An isoleucine in a loop just past the end of a helix lay where both antibody chains met their target, small ribosomal subunit protein bS18 from the Microgenomates group. Every structure and binding effect described here was predicted by computation, and none was measured in a laboratory.

Target sequence: MEEVKTRSKKFCHFCKTRTEPRYFDMQSLRRHLSDRGRIVPKMRTGTCAKHQRIVGREIKRARHLAILPFTIRI

Starting antibody Fv: VH: QVQLQQSAAELARPGASVKMSCKASGYTFTKHLMHWIKQRPGQGLEWIGYIIPEVGYAEYNQKFRDKTTLTADKSSSTAYMQLSSLTSEDSAVYYCARNLPGIWAFAYWGQGTLVTVSA VL: QAVVTQESALTTSPGETVTLTCRSSTGAVTEGHSANWVQEKPDHLFTGLIGGTSKRIPGVPARFSGSLIGDKAALTITGAQTEDEAIYFCALRYFSTSVFGGGTKLTVL

Co-folded model of the target and the binder:
Amino acid sequence: MEEVKTRSKKFCHFCKTRTEPRYFDMQSLRRHLSDRGRIVPKMRTGTCAKHQRIVGREIKRARHLAILPFTIRI
Amino acid sequence: QVQLQQSAAELARPGASVKMSCKASGYTFTKHLMHWIKQRPGQGLEWIGYIIPEVGYAEYNQKFRDKTTLTADKSSSTAYMQLSSLTSEDSAVYYCARNLPGIWAFAYWGQGTLVTVSA
Amino acid sequence: QAVVTQESALTTSPGETVTLTCRSSTGAVTEGHSANWVQEKPDHLFTGLIGGTSKRIPGVPARFSGSLIGDKAALTITGAQTEDEAIYFCALRYFSTSVFGGGTKLTVL
């Protein structure tokens, strides 16, 4: 056991469910945005590096279409 | 200059279907959402839904989900709306309207397509 | 289902400043509602004026401005002109959908 202090281990939702982030899937992408509309770091969601890059790309596409905001105040 | 040219007025019988078009020019068709809006005579506006022309994905107002089908043809820069199982409640003017870049908006409007449903 | 409410009618005079309002039944209107203002002139001529609460659509005269005032979205016409006589609709965004208000008939005498 090389690490004892690991508390909760988050799994990449997209790997586990065998799904991909898609820019028109507003509910899925919202989990990757903060309350102010910024992209949440992968460490916070447990998203793997591959899917984090895809999430970033898909969010940028959604913003350009106005499906998701660039920033938002709740 | 952004232009949205809609198809001609339709006269239809109850129970039939109609399909109308919205031809876009003056911009890159696949870069923007296309909204559809209904106006009944003497009444306000109802948002029907939008289509993402690049992928053909559509989102609908729940009221219109079983009534309408939104499609797009990238090669002709044309969006389509089909109304099915027509009733007199479907008699209205139907508009297409385009977003702004990065902003949810009803910025540029087509001239409207009148649909008349009569027995 | 959210209800969007506007004044049914307002009267103003050329050169006056008039403000139209747009209220949501769900609570305060915020930037997230992406308030839109659309003008309807006779013969079903629709023109977008404002989107995203305050963004003027290209080509729209500077006398039209959008804002949030209190709990409502607002369209202000600074120095109204006779050609501004029209019906003005607001629309508010709720997630992936939009709801239009009933429209305000603006008379310019």

Numbering runs sequentially along each chain and follows no antibody scheme. Binder residues are marked heavy-chain or light-chain, and all others belong to the target.

That isoleucine, Ile67, sat in a stretch running from His64 to Ile72. In the starting design, the first lead, heavy-chain Leu33 rested against Leu65 and Ile67, while CDR-H3 and CDR-L3 hydrogen-bonded to the backbone of this stretch. CDR-H2 covered an aromatic pair, Tyr23 and Phe24.

## Light-chain R93Y

Light-chain Arg93, in CDR-L3, hydrogen-bonded to the backbone of Ala66 and Ile67. Replacing it with tyrosine left predicted binding about the same, and the edit was not kept.

The tyrosine retained the bond to Ile67 and leaned on Pro69, while light-chain Phe95 gained contact with Met26 and Arg30. The added packing may have offset the lost bond, and a positive charge seemed unnecessary here.

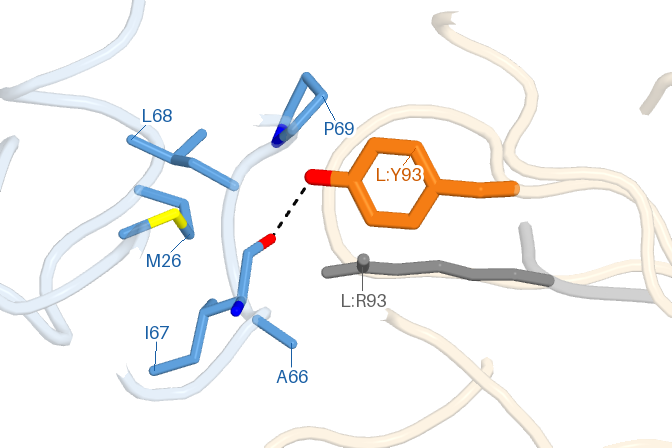
Light-chain R93Y near Ala66, Ile67 and Pro69, with the old side chain in gray, the new one in orange and target residues in blue. These views use one predicted model apiece and draw its polar contacts as dashes; the text counts only contacts that most of the models share.

## Heavy-chain N99D and G102L

Both edits fell in CDR-H3, where heavy-chain Asn99 hydrogen-bonded to the backbone of Leu65 and heavy-chain Gly102 made a backbone-to-backbone bond with His64. The mutant ranked worse than the current lead.

The leucine preserved its backbone bond and added packing against His64 and Phe70, but the aspartate only grazed Leu65. Unlike asparagine, aspartate normally cannot donate a hydrogen bond to a backbone carbonyl. That could explain the decline, although neither edit was tested alone.

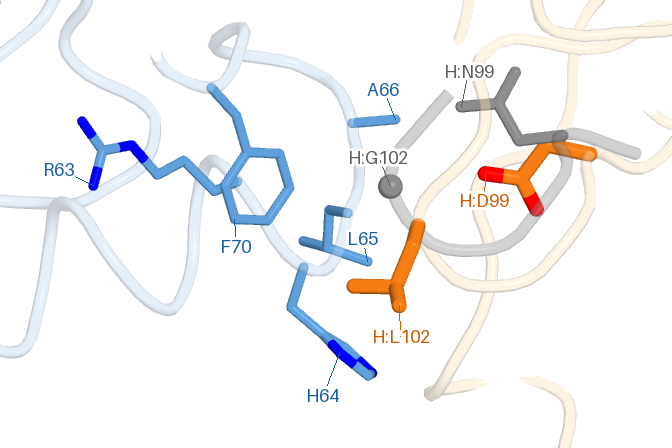
Heavy-chain N99D and G102L beside His64, Leu65 and Phe70.

## Heavy-chain G102S

Here serine alone replaced heavy-chain Gly102, the backbone partner of His64. The mutant ranked about level with the current lead and was set aside.

The bond survived, and the serine touched Phe70. The position apparently had room for a side chain, but this small contact brought no evident benefit.

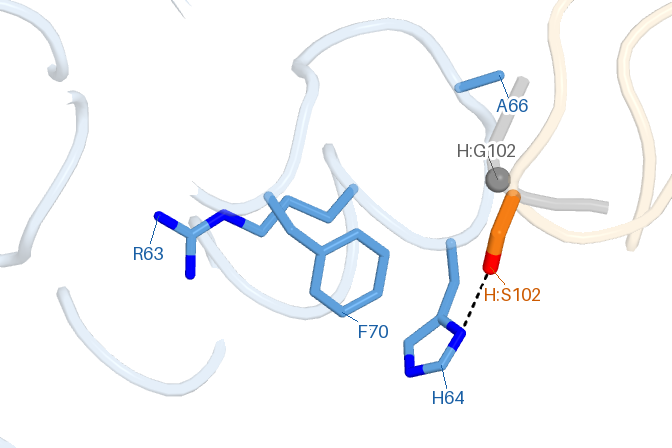
Heavy-chain G102S with His64 and Phe70.

## Heavy-chain Y57R and G102K

Heavy-chain Tyr57, in CDR-H2, lay against Phe24, and heavy-chain Gly102 held its bond to His64. Together these edits were predicted to strengthen binding, and the mutant became the current lead.

The arginine still lay against Phe24, and the lysine kept the backbone bond. Both have long aliphatic stems that can cover a surface while leaving the charge in water. With the contacts essentially unchanged, however, the gain had no clear explanation and could not be assigned to either edit.

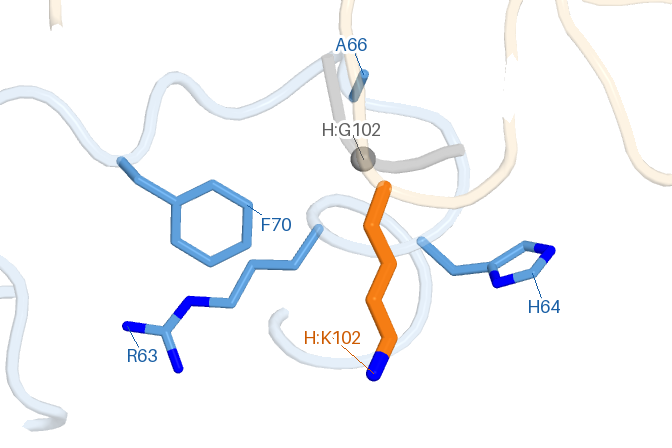
Heavy-chain G102K with Arg63, His64 and Phe70.

## Heavy-chain V55F, light-chain E31D and R93L

Heavy-chain Val55 sat on Phe24, light-chain Glu31 brushed Thr71, and light-chain Arg93 bonded to the backbone of Ala66 and Ile67. This combination was expected to reduce affinity sharply and was dropped.

The phenylalanine reached both Tyr23 and Phe24, but neither new light-chain residue held a steady contact. Heavy-chain Ile52 lost Ile67, while heavy-chain Tyr50 and Glu59 picked up Ile67 and Met26, respectively. Leucine's side chain cannot hydrogen-bond, and the larger ring may have displaced CDR-H2, but these possible costs could not be separated.

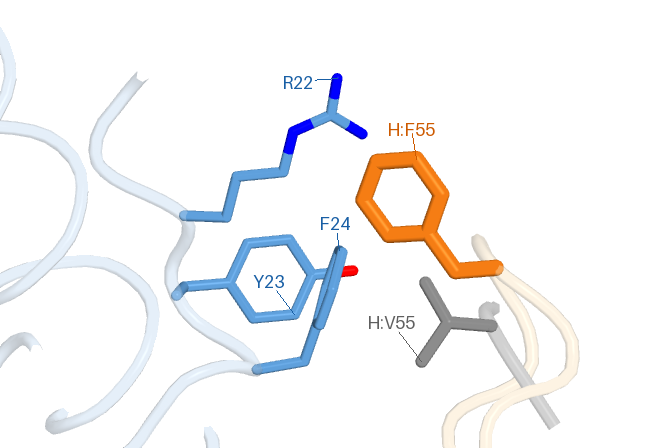
Heavy-chain V55F beside Arg22, Tyr23 and Phe24.

## Heavy-chain R57I, light-chain E31S and R93E

Heavy-chain Arg57 rested on Phe24, light-chain Glu31 lightly touched Thr71, and light-chain Arg93 bonded to Ala66 and Ile67. Changing all three made little difference to predicted affinity, so the current lead stood.

The isoleucine still covered Phe24, the serine had no stable partner, and the glutamate merely skimmed Ala66. Heavy-chain Tyr50, Ile52 and Glu59 shifted contacts as in the previous mutant, and light-chain Phe95 reached Arg30. The arginine's bonds were lost here too, so their loss alone probably did not explain the previous steep fall.

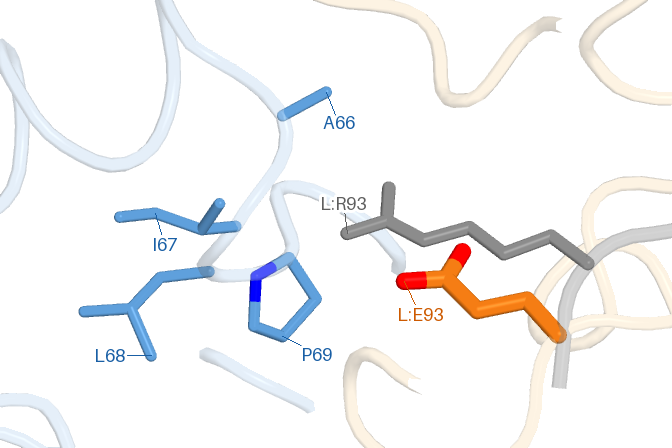
Light-chain R93E near Ala66, Ile67 and Pro69.

## Heavy-chain H32Y, I52F and V55P

Heavy-chain His32 grazed His64 and Leu65, heavy-chain Ile52 bridged Tyr23 and Ile67, and heavy-chain Val55 contacted Phe24. The mutant was a far poorer predicted binder and was discarded.

It could not be placed reliably on the target, so its contacts were unknown. Larger rings may have crowded the interface, or proline may have distorted CDR-H2.

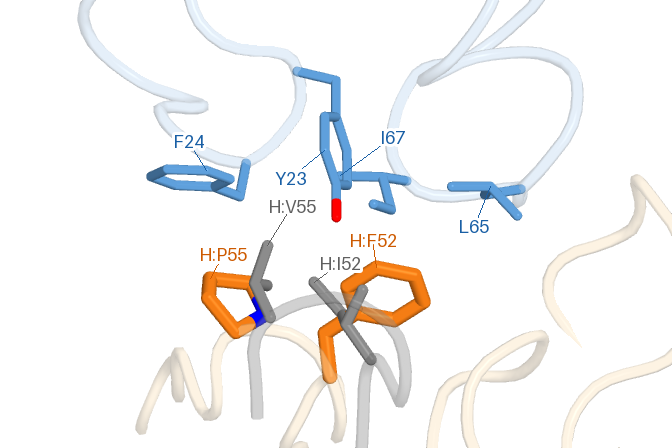
Heavy-chain I52F and V55P with Tyr23, Phe24 and Ile67.

## Heavy-chain I52V and light-chain G32P

Heavy-chain Ile52 spanned Tyr23 and Ile67, while light-chain Gly32, in CDR-L1, just reached Thr71. The pair neither enhanced nor reduced expected affinity appreciably and was not carried forward.

Valine maintained both contacts, and the proline met Ile74. A slightly smaller branched side chain seemed sufficient between Tyr23 and Ile67.

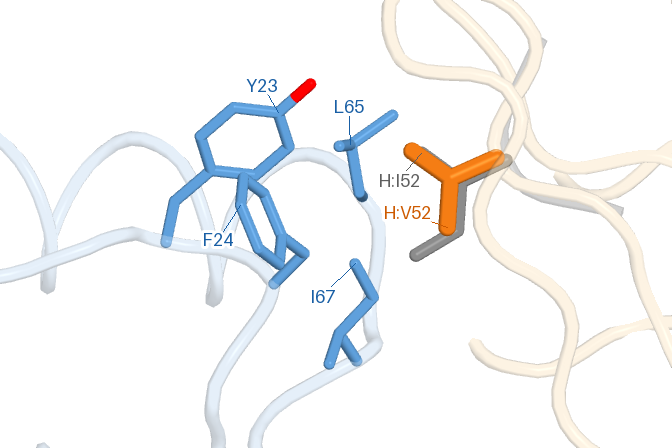
Heavy-chain I52V with Tyr23, Phe24 and Ile67.

## Heavy-chain W104V

For all its size, heavy-chain Trp104 in CDR-H3 made only glancing contact with Ala66. Valine in its place was predicted to boost binding, giving a new lead.

The valine also did little more than brush Ala66, but contacts appeared elsewhere: heavy-chain Glu59 with Met26, heavy-chain Lys102 with His64, and light-chain Phe95 with Arg30. Removing the bulky ring probably let the surrounding loops settle closer.

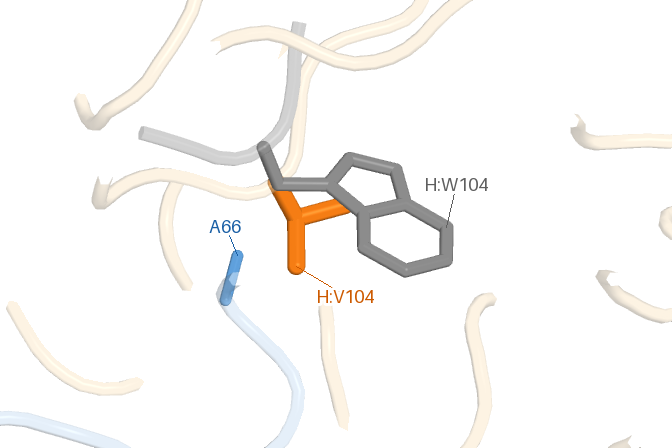
Heavy-chain W104V next to Ala66.

## Heavy-chain V55L, K102E and I103F

Heavy-chain Val55 touched Phe24, and heavy-chain Ile103 grazed Ala66. Heavy-chain Lys102 bonded to the His64 backbone and packed against His64 and Phe70. The triple mutant ranked far worse than the current lead.

No trustworthy binding arrangement emerged. The charge reversal or the added bulk at either of the other positions could have been responsible.

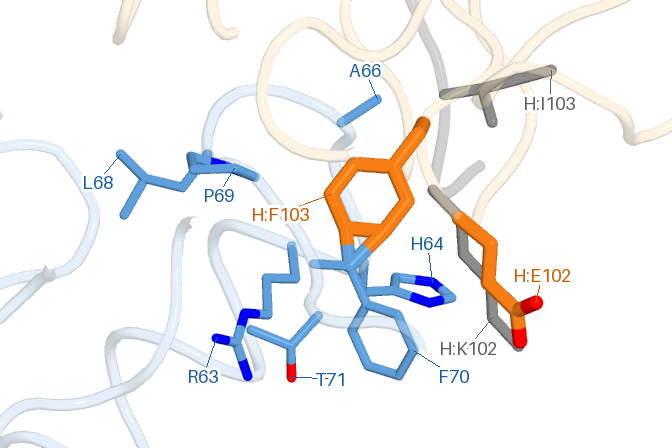
Heavy-chain K102E and I103F near His64, Ala66 and Phe70.

## Heavy-chain P101A

Heavy-chain Pro101, in CDR-H3, had only a faint contact with His64. Alanine there was predicted to weaken binding greatly and was rejected.

The alanine skimmed Ala66 instead. Farther away, heavy-chain Leu33 lost Leu65, and heavy-chain Glu54 lost a salt bridge with Arg61. Proline restricts the backbone, so it probably helped by holding CDR-H3 in shape, a role its sparse contacts did not reveal.

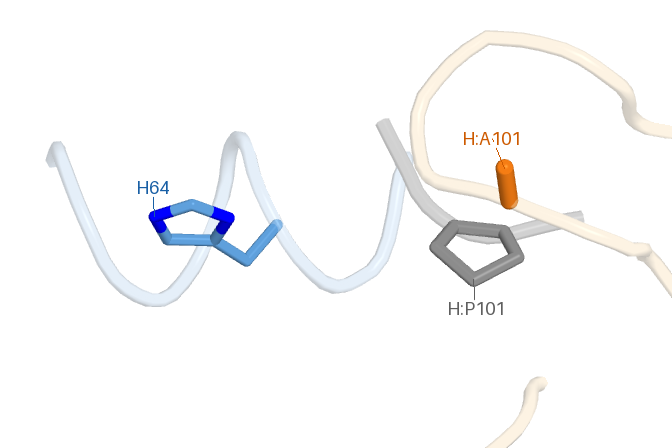
Heavy-chain P101A next to His64.

## Heavy-chain A105S, light-chain G32E and R93Q

Heavy-chain Ala105 had no lasting target contact. In the current lead, light-chain Gly32 brushed Ile72 and light-chain Arg93 lay against Pro69. This mutant was a better predicted binder and took over as lead.

The glutamate packed against Arg36, formed a salt bridge with it and hydrogen-bonded to the Ile72 backbone. The glutamine bonded to the Ile67 backbone, while the serine made no steady contact. Heavy-chain Tyr50 gained Ile67, and heavy-chain Val104 gained packing on Ala66 and Pro69. In exchange, heavy-chain Leu33, Glu54 and Glu59 lost contacts with Leu65, Tyr23 and Met26, respectively. Adding an acid and removing a positive charge plausibly suited this arginine-rich target, though no edit was isolated.

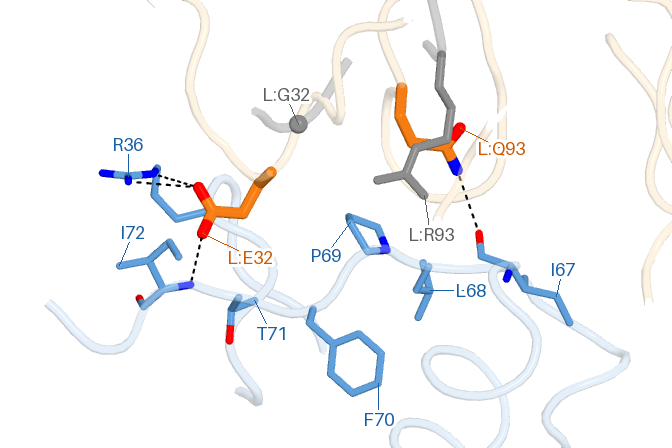
Light-chain G32E and R93Q with Arg36, Ile67, Pro69 and Ile72.

## Heavy-chain V104W

Heavy-chain Val104 now nestled against Ala66, Leu68 and Pro69. Restoring tryptophan was predicted to diminish binding, so the valine stayed.

The ring touched Ile67 in place of those three residues, and light-chain Glu32 and Gln93 picked up Pro69. This agreed with the earlier opposite edit and suggested that a compact side chain fitted the loop better.

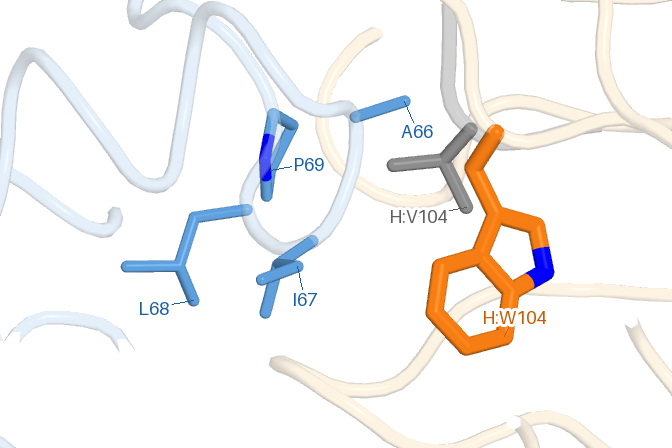
Heavy-chain V104W with Ala66, Ile67, Leu68 and Pro69.

## Heavy-chain E54L and V104W, light-chain F95L

Heavy-chain Glu54 scarcely reached Arg61, and heavy-chain Val104 contacted Ala66, Leu68 and Pro69. Light-chain Phe95 covered Met26, Leu29, Arg30, Leu33 and Leu68. The mutant ranked about the same as the current lead and was not adopted.

The heavy-chain leucine found no steady partner, the tryptophan again met Ile67, and the light-chain leucine kept only Leu68. Heavy-chain Glu59 regained Met26, and light-chain Glu32 and Gln93 touched Pro69. Since tryptophan alone had ranked worse, the other edits may have compensated, but the contacts did not show how.

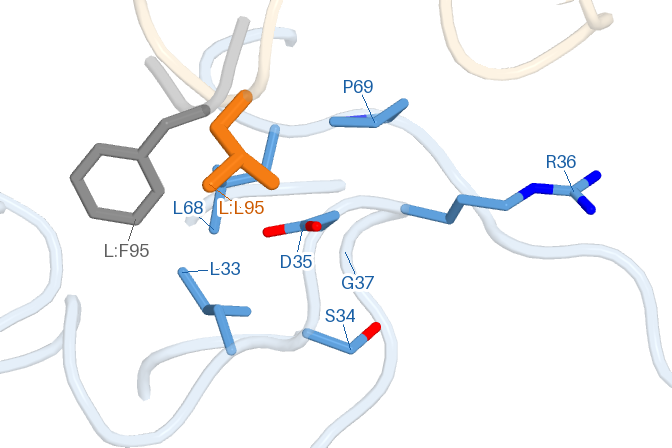
Light-chain F95L near the target's Leu33, Arg36 and Leu68.

## Heavy-chain R57M

Heavy-chain Arg57 lay on Phe24, close to the like charge of Arg22. Predicted binding was essentially unchanged with methionine, and the arginine remained.

Methionine kept the Phe24 contact and removed the charge pairing. Packing therefore seemed to matter more than charge here.

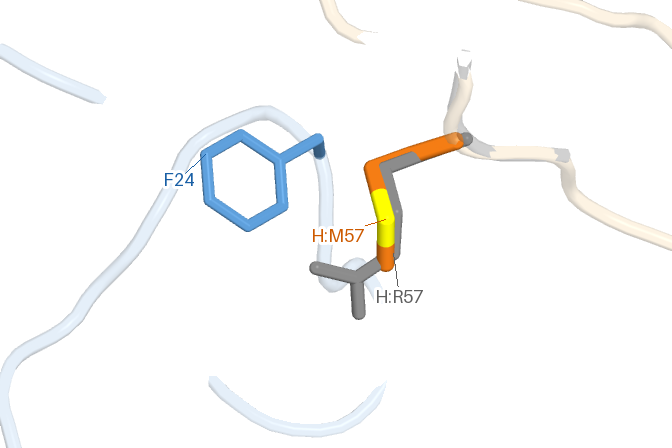
Heavy-chain R57M against Phe24.

## What the predictions favored

The best design overall carried heavy-chain Y57R, G102K, W104V and A105S with light-chain G32E and R93Q. It ranked far better than the start, and its interface was modelled with confidence.

Final antibody Fv: VH: QVQLQQSAAELARPGASVKMSCKASGYTFTKHLMHWIKQRPGQGLEWIGYIIPEVGRAEYNQKFRDKTTLTADKSSSTAYMQLSSLTSEDSAVYYCARNLPKIVSFAYWGQGTLVTVSA VL: QAVVTQESALTTSPGETVTLTCRSSTGAVTEEHSANWVQEKPDHLFTGLIGGTSKRIPGVPARFSGSLIGDKAALTITGAQTEDEAIYFCALQYFSTSVFGGGTKLTVL

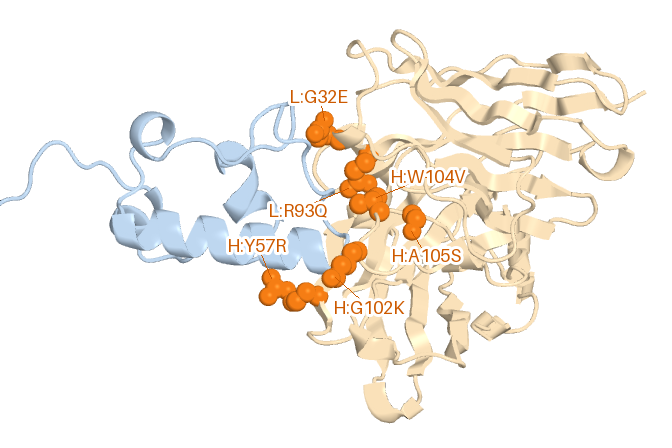
The final complex, with the target in pale blue, the binder in pale orange and side chains that differ from the start as orange spheres.

The predictions favored nonpolar cover for Ile67, Tyr23 and Phe24, supplied by heavy-chain Leu33, Tyr50, Ile52 and Val55. Heavy-chain position 57 accepted several side chains able to lie on Phe24. The clearest single-edit preferences were in CDR-H3: proline at heavy-chain 101, and compact valine over tryptophan at heavy-chain 104, facing Ala66, Leu68 and Pro69.

With less certainty, they favored lysine at heavy-chain 102 against His64, an acid at light-chain 32 facing Arg36, and a neutral hydrogen-bond donor at light-chain 93 for the Ile67 backbone. Light-chain Phe95 covered the patch around Met26 and Leu68, though it was not shown to be essential.

The edits to avoid were removal of that proline and a return to tryptophan at heavy-chain 104. Acids at heavy-chain 99 or 102, larger residues at heavy-chain 32, 52, 55 or 103, and proline at heavy-chain 55 also deserved caution, as they appeared only in combinations predicted to weaken binding.